The target was a VOC family protein from Actinomycetota.

Target sequence: MLKQLTHVNVWVHDQDEALAFYTEKLGMELRDDVTVPEMGNFRWLTVGIPGNDDVALTLMTIPGAPMFEEETQEQLKSLLAKGVLGGLFFTTDDCQGTYEELKARGVEFAQEPTQQPYGLDAGFRDSSGNHIRMMQTQDAPAA

Starting binder sequence: SKRDESMFLHLAEYLIVEAETMSAEEVVEKVEAVADTFKDNPTIYRGLLALAELLKEEKEKREEQ

Here is the predicted structure of the unmutated complex.
Amino acid sequence: MLKQLTHVNVWVHDQDEALAFYTEKLGMELRDDVTVPEMGNFRWLTVGIPGNDDVALTLMTIPGAPMFEEETQEQLKSLLAKGVLGGLFFTTDDCQGTYEELKARGVEFAQEPTQQPYGLDAGFRDSSGNHIRMMQTQDAPAA
Amino acid sequence: SKRDESMFLHLAEYLIVEAETMSAEEVVEKVEAVADTFKDNPTIYRGLLALAELLKEEKEKREEQ
């Protein structure tokens, strides 16, 4: 049986911009940042939520050969540029407060905090245009 | 560490795919050069050296055919 999801991959246009977004704007922590010159400067770049070591995001540029043929790589880059990729969901104890903090840090929200049947949620995009949502559940602690 | 193991597995997968187009000598040279980046990380370094030997053996068996 599967035991644990350890890494979720996020395609990004630029790893430096993505690192700055996920750490400086979202408050995630850098976990690994290793560049391997002999693999075409492949950069293993991971970030995670402080205090939660269960899962990390791999922030990766879309590779070419031998991983993807040129046509496939270009198709993925085109889809990323259209802003149709992503799908990260985070929880928060304070959706409104987090929204205000992230907006002050320069995050552009496509959806301000909105009451839904399952809780209060908001949506934004990362530095590459990937969709990200955050949600405060109905049972979040009162401040 | 689990993070080191995850990084090693990702590197290994990439190198295994890349190795399909290489000779046994080229594979060893490439993987050992990659391992040098990790000389201060015994988990990854030793794993990559072991990978170099396994890939070399696999390619030498193919050449016997």
């Amino acid at each position: 049986m599967l035991k644990q999801l350890t890494h979720v991959n996020v395609w990004v246009h630029d790893q430096d911009e993505a690192l700055a977004f996920y750490t400086e704007k979202l408050g995630m922590e850098l976990r690994d940042d290793v560049t391997v010159p002999e693999m075409g400067n492949f950069r293993w770049l991971t970030v995670g939520i402080p205090g939660n070591d269960d899962v990390a995001l791999t922030l990766m540029t879309i590779p070419g050969a031998p991983m993807f043929e040129e046509e496939t790589q270009e198709q993925l880059k085109s889809l990323l540029a259209k802003g149709v990729l992503g799908g990260l969901f985070f929880t928060t104890d304070d959706c409104q407060g987090t929204y205000e903090e992230l907006k002050a840090r320069g995050v552009e929200f496509a959806q301000e905090p909105t009451q839904q049947p399952y809780g209060l949620d908001a949506g934004f995009r990362d530095s590459s245009g990937n969709h990200i949502r955050m949600m405060q559940t109905q049972d979040a602690p009162a401040a | 560490s689990k993070r080191d193991e995850s990084m090693f597995l990702h590197l290994a997968e990439y190198l295994i795919v890349e190795a399909e187009t290489m000779s046994a000598e080229e594979v060893v040279e490439k993987v050992e050069a990659v391992a040098d980046t990790f000389k201060d990380n015994p988990t990854i370094y030793r794993g990559l050296l072991a990978l170099a030997e396994l890939l070399k053996e696999e390619k030498e068996k193919r050449e016997e055919q």

All structures and binding effects described here were predicted from computer models, not measured.

The first step combined the binder changes M7Q, H10I, V17F and E18Q. Met7 had rested against the target's Asp32, Val34 and Trp44, and His10 against its Phe42, Trp44 and Met60. Val17 had met the target's Pro66 and Met67, while Glu18 grazed Pro66. For this variant, predicted binding was far lower, and the starting design remained the template for further changes. No reliable binding mode emerged. A polar glutamine may have suited the largely nonpolar site at position 7 poorly, but the four effects could not be separated.

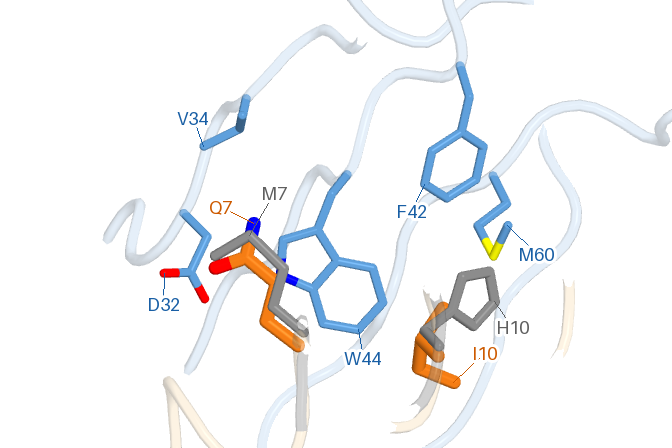
M7Q and H10I near the target's Asp32, Val34, Phe42, Trp44 and Met60, with old side chains gray, new ones orange and target residues blue. Each close-up shows one of several predicted models, with close polar atoms joined by dashes; the text counts only contacts that most of the models share.

Next came S6A and Y14R, both in the binder's first helix. Ser6 had brushed the target's Thr6, His7 and Trp44, and Tyr14 had lain against its Met39 and Met67. Our calculations indicated that the pair strongly favored complex formation, and this design became the template. Ala6 settled against the target's His7 and Trp44, while Arg14 kept both methionine contacts and added Phe42. Alanine probably stabilized the helix and suited the neighboring rings, while arginine's long, flexible stem could follow a nonpolar surface.

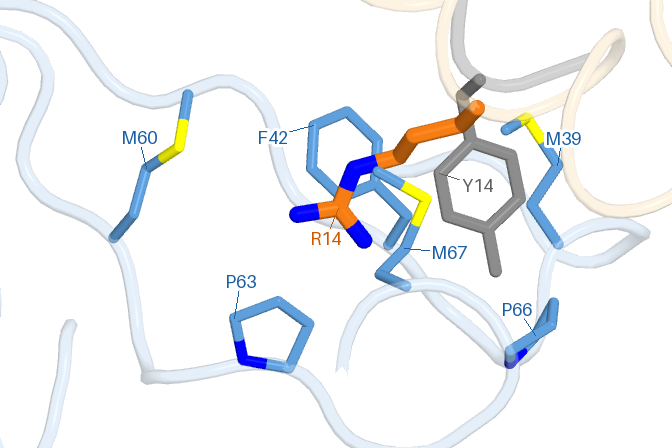
Y14R near the target's Met39, Phe42, Pro63 and Met67.

H10T and E18M followed. His10 had touched the target's Phe42, Trp44 and Met60, and Glu18 only its Pro66. The variant's modelled grip was tighter than before, and both changes entered the template. Thr10 retained the two aromatic partners, Met18 reached the target's Met39, Pro66 and Met67, and the binder's Arg14 gained the target's Pro63. Replacing a charge with a flexible hydrophobic chain plausibly suited these proline- and methionine-rich loops.

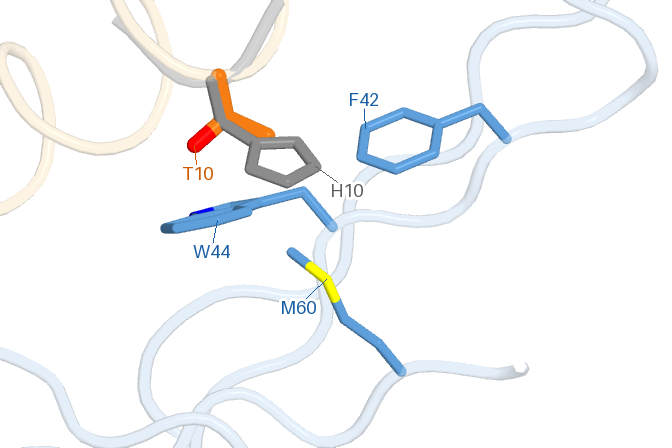
H10T near the target's Phe42, Trp44 and Met60.

The fourth step introduced A6M, R14L, K30E and V34P. Ala6 had adjoined the target's His7 and Trp44, and Arg14 its Met39, Phe42, Pro63 and Met67. In the second helix, Lys30 had hydrogen-bonded to the backbone of the target's Glu38, and the binder's Val34 had touched the target's Val36 and Met39. Predicted binding fell sharply, so the template stood. The complex could not be modelled with confidence. Proline may have distorted the helix, and Glu30 may have repelled the target's Glu38.

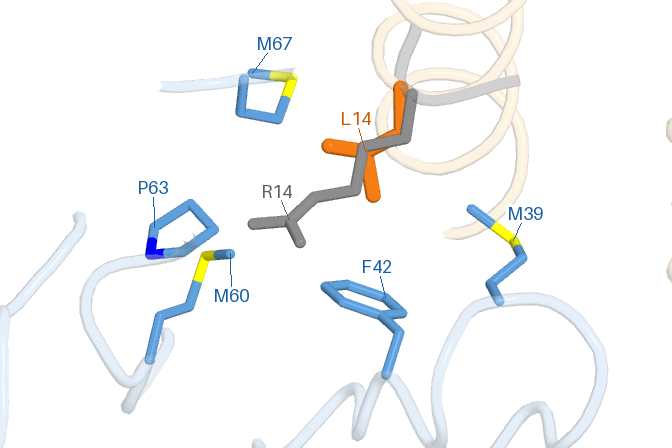
R14L near the target's Met39, Phe42, Pro63 and Met67.

M18I and V34K altered two neighbors of the target's Met39. The binder's Met18 had also touched the target's Pro66 and Met67, and the binder's Val34 the target's Val36. Calculations indicated that the pair strongly disfavored association, and it was dropped. With no dependable structure, the cause remained uncertain, though isoleucine has less reach than methionine and lysine would have brought charge into a hydrophobic contact.

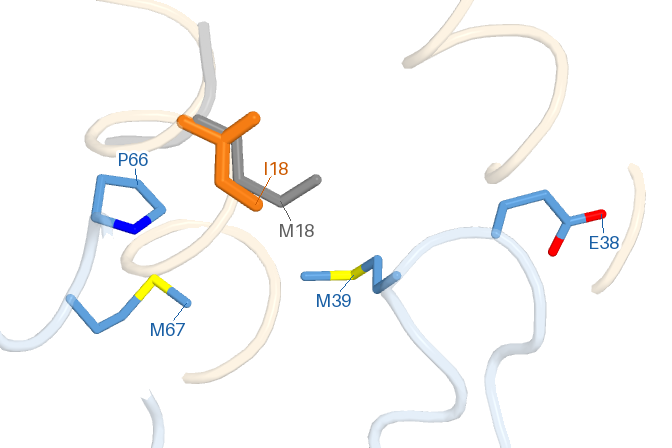
M18I near the target's Glu38, Met39, Pro66 and Met67.

M18K was then paired with A33G. Met18 had spanned the target's Met39, Pro66 and Met67, and Ala33 had leaned on its Glu38. The predicted grip was looser, leaving the template unchanged. Lys18 kept only the target's Pro66, and Gly33 scarcely reached Glu38. Lysine's charged tip probably suited the methionines poorly, while glycine removed a contacting methyl group and may have weakened the helix.

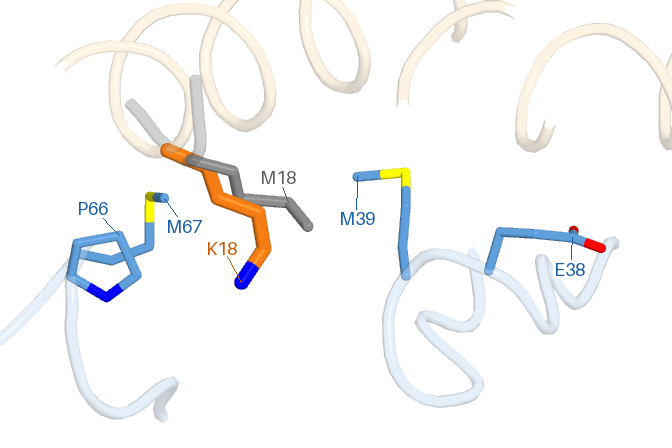
M18K near the target's Glu38, Met39, Pro66 and Met67.

The seventh step made R14A and V34I. Arg14 had bridged the target's Met39, Phe42, Pro63 and Met67, and the binder's Val34 had met the target's Val36 and Met39. Computed binding was much lower, and neither change was kept. Ile34 added the target's Glu38, but Ala14 retained only Met67, which the binder's Met18 no longer touched. The missing long side chain at position 14 seemed the likelier cause.

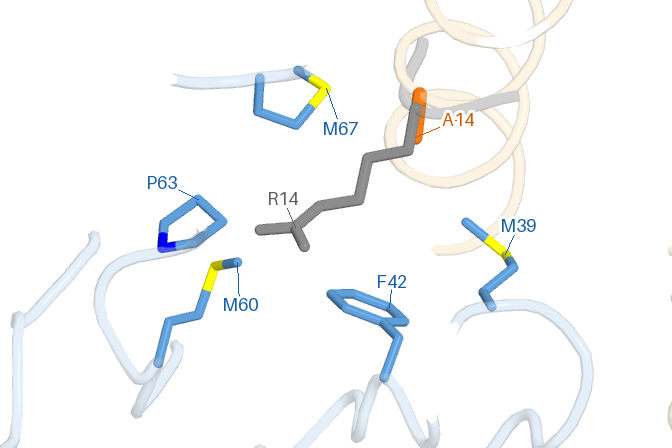
R14A near the target's Met39, Phe42, Pro63 and Met67.

R14M came next, with V17P. Arg14 had covered the same four target residues, and Val17 the target's Pro66 and Met67. Calculations indicated that these changes disfavored complex formation, so the template was retained. Met14 kept every partner except the target's Pro63, while both Pro17 and the binder's Met18 lost the target's Met67. Methionine apparently replaced much of arginine's stem, but proline, lacking a backbone amide hydrogen, may have disturbed the helix.

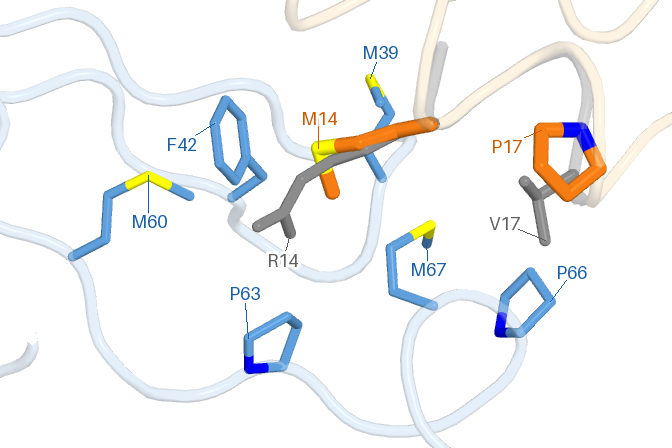
R14M and V17P near the target's Met39, Phe42, Pro63, Pro66 and Met67.

V17P was also combined with A33E. Val17 had contacted the target's Pro66 and Met67, and Ala33 its Glu38. The modelled grip loosened, and the pair was set aside. Both new residues kept these partners, but the binder's Met18 again lost the target's Met67. Helix distortion by proline, or repulsion between Glu33 and the target's Glu38, could have been responsible.

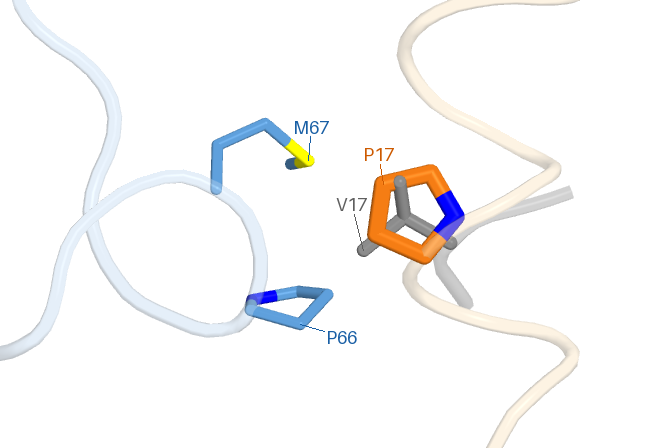
V17P near the target's Pro66 and Met67.

The tenth step brought R3K and A6N. Arg3 had formed a salt bridge with the target's Asp32 and lain along its Arg31, hydrogen-bonding to that residue's backbone. Ala6 had touched the target's His7 and Trp44. Predicted binding was lower, and the template stayed. Lys3 kept only the salt bridge, whereas Asn6 preserved alanine's contacts and added hydrogen bonds to the target's Thr6 and His7. Charge alone seemed insufficient at position 3, where arginine's guanidinium group could engage two partners at once.

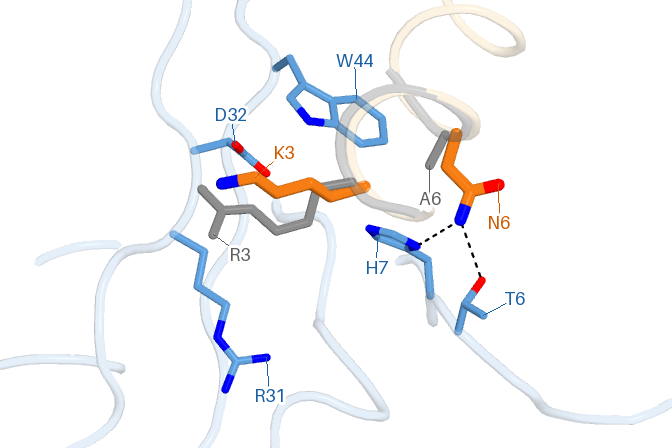
R3K and A6N near the target's Thr6, His7, Arg31, Asp32 and Trp44.

A6G, R14L, L15F and A33P were made together. Ala6 had met the target's His7 and Trp44, Arg14 its Met39, Phe42, Pro63 and Met67, Leu15 its Met39, and Ala33 its Glu38. Calculations indicated that complex formation was heavily disfavored, and none was adopted. The model gave no trustworthy arrangement of the two proteins. Glycine in one helix and proline in the other may have undermined the binder's shape.

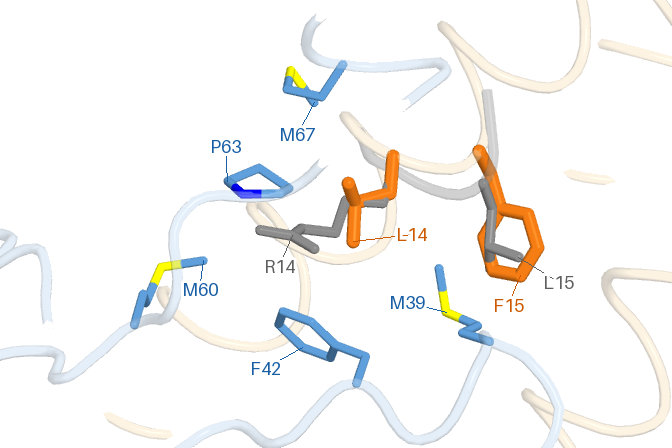
R14L and L15F near the target's Met39, Phe42, Pro63 and Met67.

A6E and L11V followed. Ala6 had sat against the target's His7 and Trp44, and Leu11 against its Met39 and Phe42. The expected grip was looser, so the template held. Glu6 hydrogen-bonded to the target's Thr6 and His7 but left Trp44, and Val11 lost Phe42. Although the second helix gained contacts with the target's Val36 and Glu38, neither these nor the hydrogen bonds appeared to repay the lost aromatic packing.

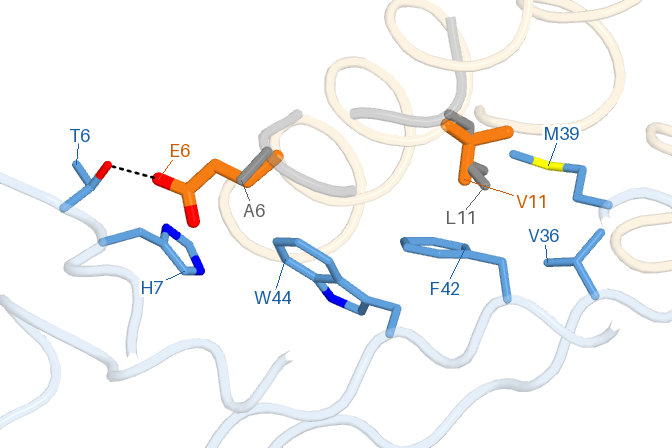
A6E and L11V near the target's Thr6, His7, Met39, Phe42 and Trp44.

The thirteenth step comprised M7F, S23T, K30L and T37R. Met7 had touched the target's Val34 and Trp44, and Ser23, in a loop, had no lasting target contact. Lys30 had hydrogen-bonded to the backbone of the target's Glu38, and Thr37 had skimmed the target from Val34 to Glu38. Predicted binding was higher, and all four changes joined the template. Phe7 kept methionine's partners, and Thr23 still made no steady contact. Arg37 lay against the target's Pro37 and Glu38 and formed a salt bridge with the latter, while Leu30 traded the hydrogen bond for packing against Glu38, which the binder's Ala33 no longer touched. The salt bridge and an aromatic ring beside the target's Trp44 were plausible contributors, though neither was tested alone.

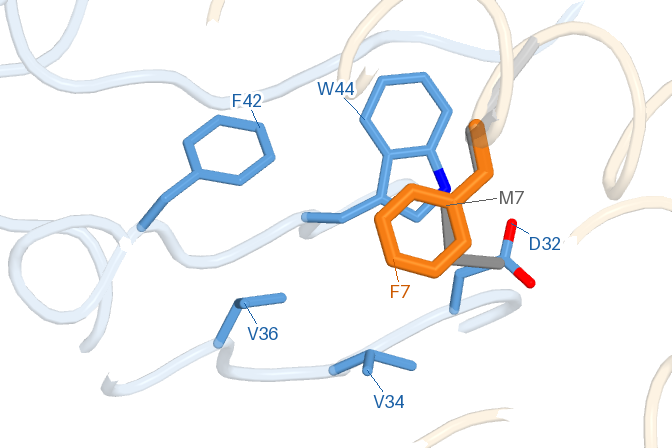
M7F near the target's Asp32, Val34, Val36, Phe42 and Trp44.

M18V was then combined with F38I. Met18 had contacted the target's Met39 and Pro66, and Phe38 its Val34 and Val36. Calculations indicated that the pair strongly disfavored association, and it was discarded. Val18 reached only the target's Pro66, Ile38 merely grazed the target's Val34, and the binder's Leu11 and Arg14 both lost the target's Met39. The smaller, branched side chains probably left the hydrophobic surface poorly covered.

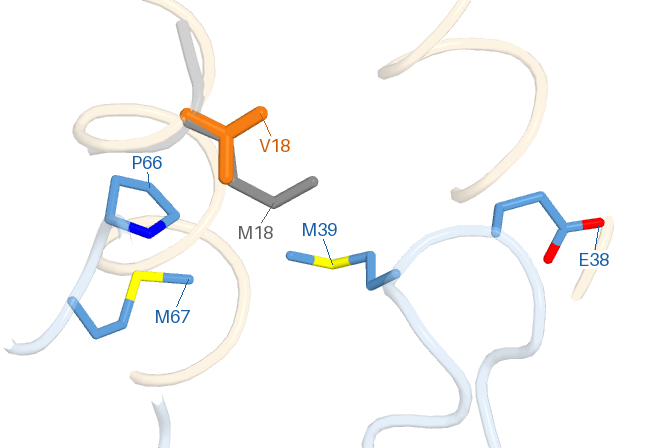
M18V near the target's Glu38, Met39, Pro66 and Met67.

R3E and V34Y came next. Arg3 had engaged the target's Arg31 and Asp32, and the binder's Val34 the target's Val36 and Met39. The modelled grip was far looser, and the template was kept. Glu3 hydrogen-bonded to the target's His7 and Thr46, but now placed a negative charge beside Asp32. Tyr34 hydrogen-bonded to the target's Glu38 and lost Met39. The binder's Phe7 and Leu30 gained contacts, while its Leu11, Arg14 and Arg37 each lost one. Charge repulsion and tyrosine's bulk may both have shifted the fit.

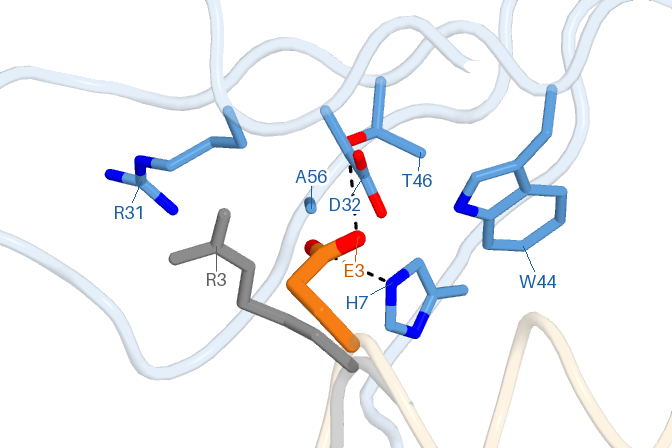
R3E near the target's His7, Arg31, Asp32 and Thr46.

The sixteenth step paired L11V with V17F. Leu11 had touched the target's Met39 and Phe42, and Val17 its Pro66 and Met67. Predicted binding was lower, and the template remained. Both new residues kept the same partners, so the contacts did not explain the decline.

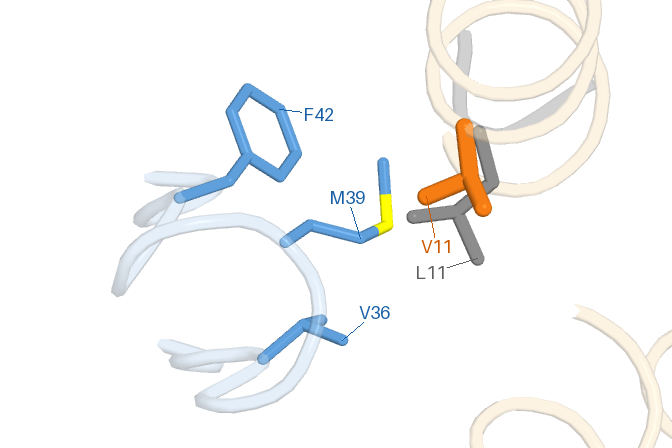
L11V near the target's Val36, Met39 and Phe42.

The best design overall was the template from the thirteenth step, carrying S6A, M7F, H10T, Y14R, E18M, S23T, K30L and T37R. It had a confidently modelled interface and was predicted to bind far better than the starting design.

Final binder sequence: SKRDEAFFLTLAERLIVMAETMTAEEVVELVEAVADRFKDNPTIYRGLLALAELLKEEKEKREEQ

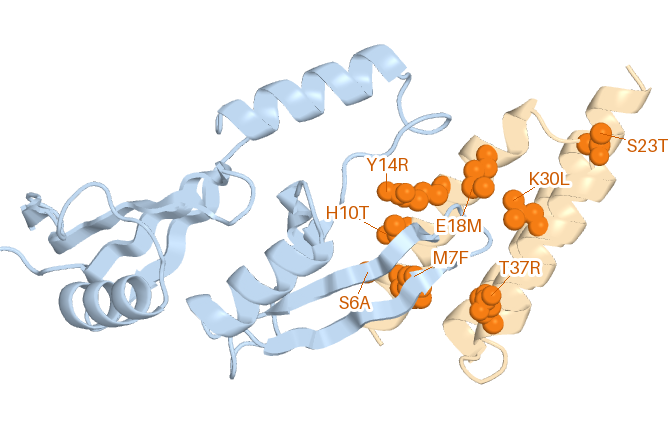
The whole final complex, with the target pale blue, the binder pale orange and side chains that differ from the start as orange spheres.

Because changes were always made in groups, preferences at single positions remained inferences. The predictions favored a broad hydrophobic contact flanked by two salt bridges. Along the binder's first helix, they favored a small Ala6, an aromatic Phe7 and a compact Thr10 around the target's Trp44, with Leu11 against its Met39 and Phe42. Long, unbranched side chains, Arg14 and Met18, best suited the target's Met39 and its loop from Pro63 to Met67, supported by the binder's Leu15 and Val17. In the second helix, the binder's Val34 and Phe38 covered the target's Val36 and nearby nonpolar residues. The salt bridges joined the binder's Arg3 to the target's Asp32, and its Arg37 to the target's Glu38, with the binder's Leu30 alongside.

The predictions disfavored designs with proline or glycine in the helices, acidic residues facing the target's Asp32 or Glu38, lysine in the hydrophobic contacts, or smaller side chains at binder positions 11, 14, 18 and 38. They also gave little reason to trade nonpolar packing for extra hydrogen bonds.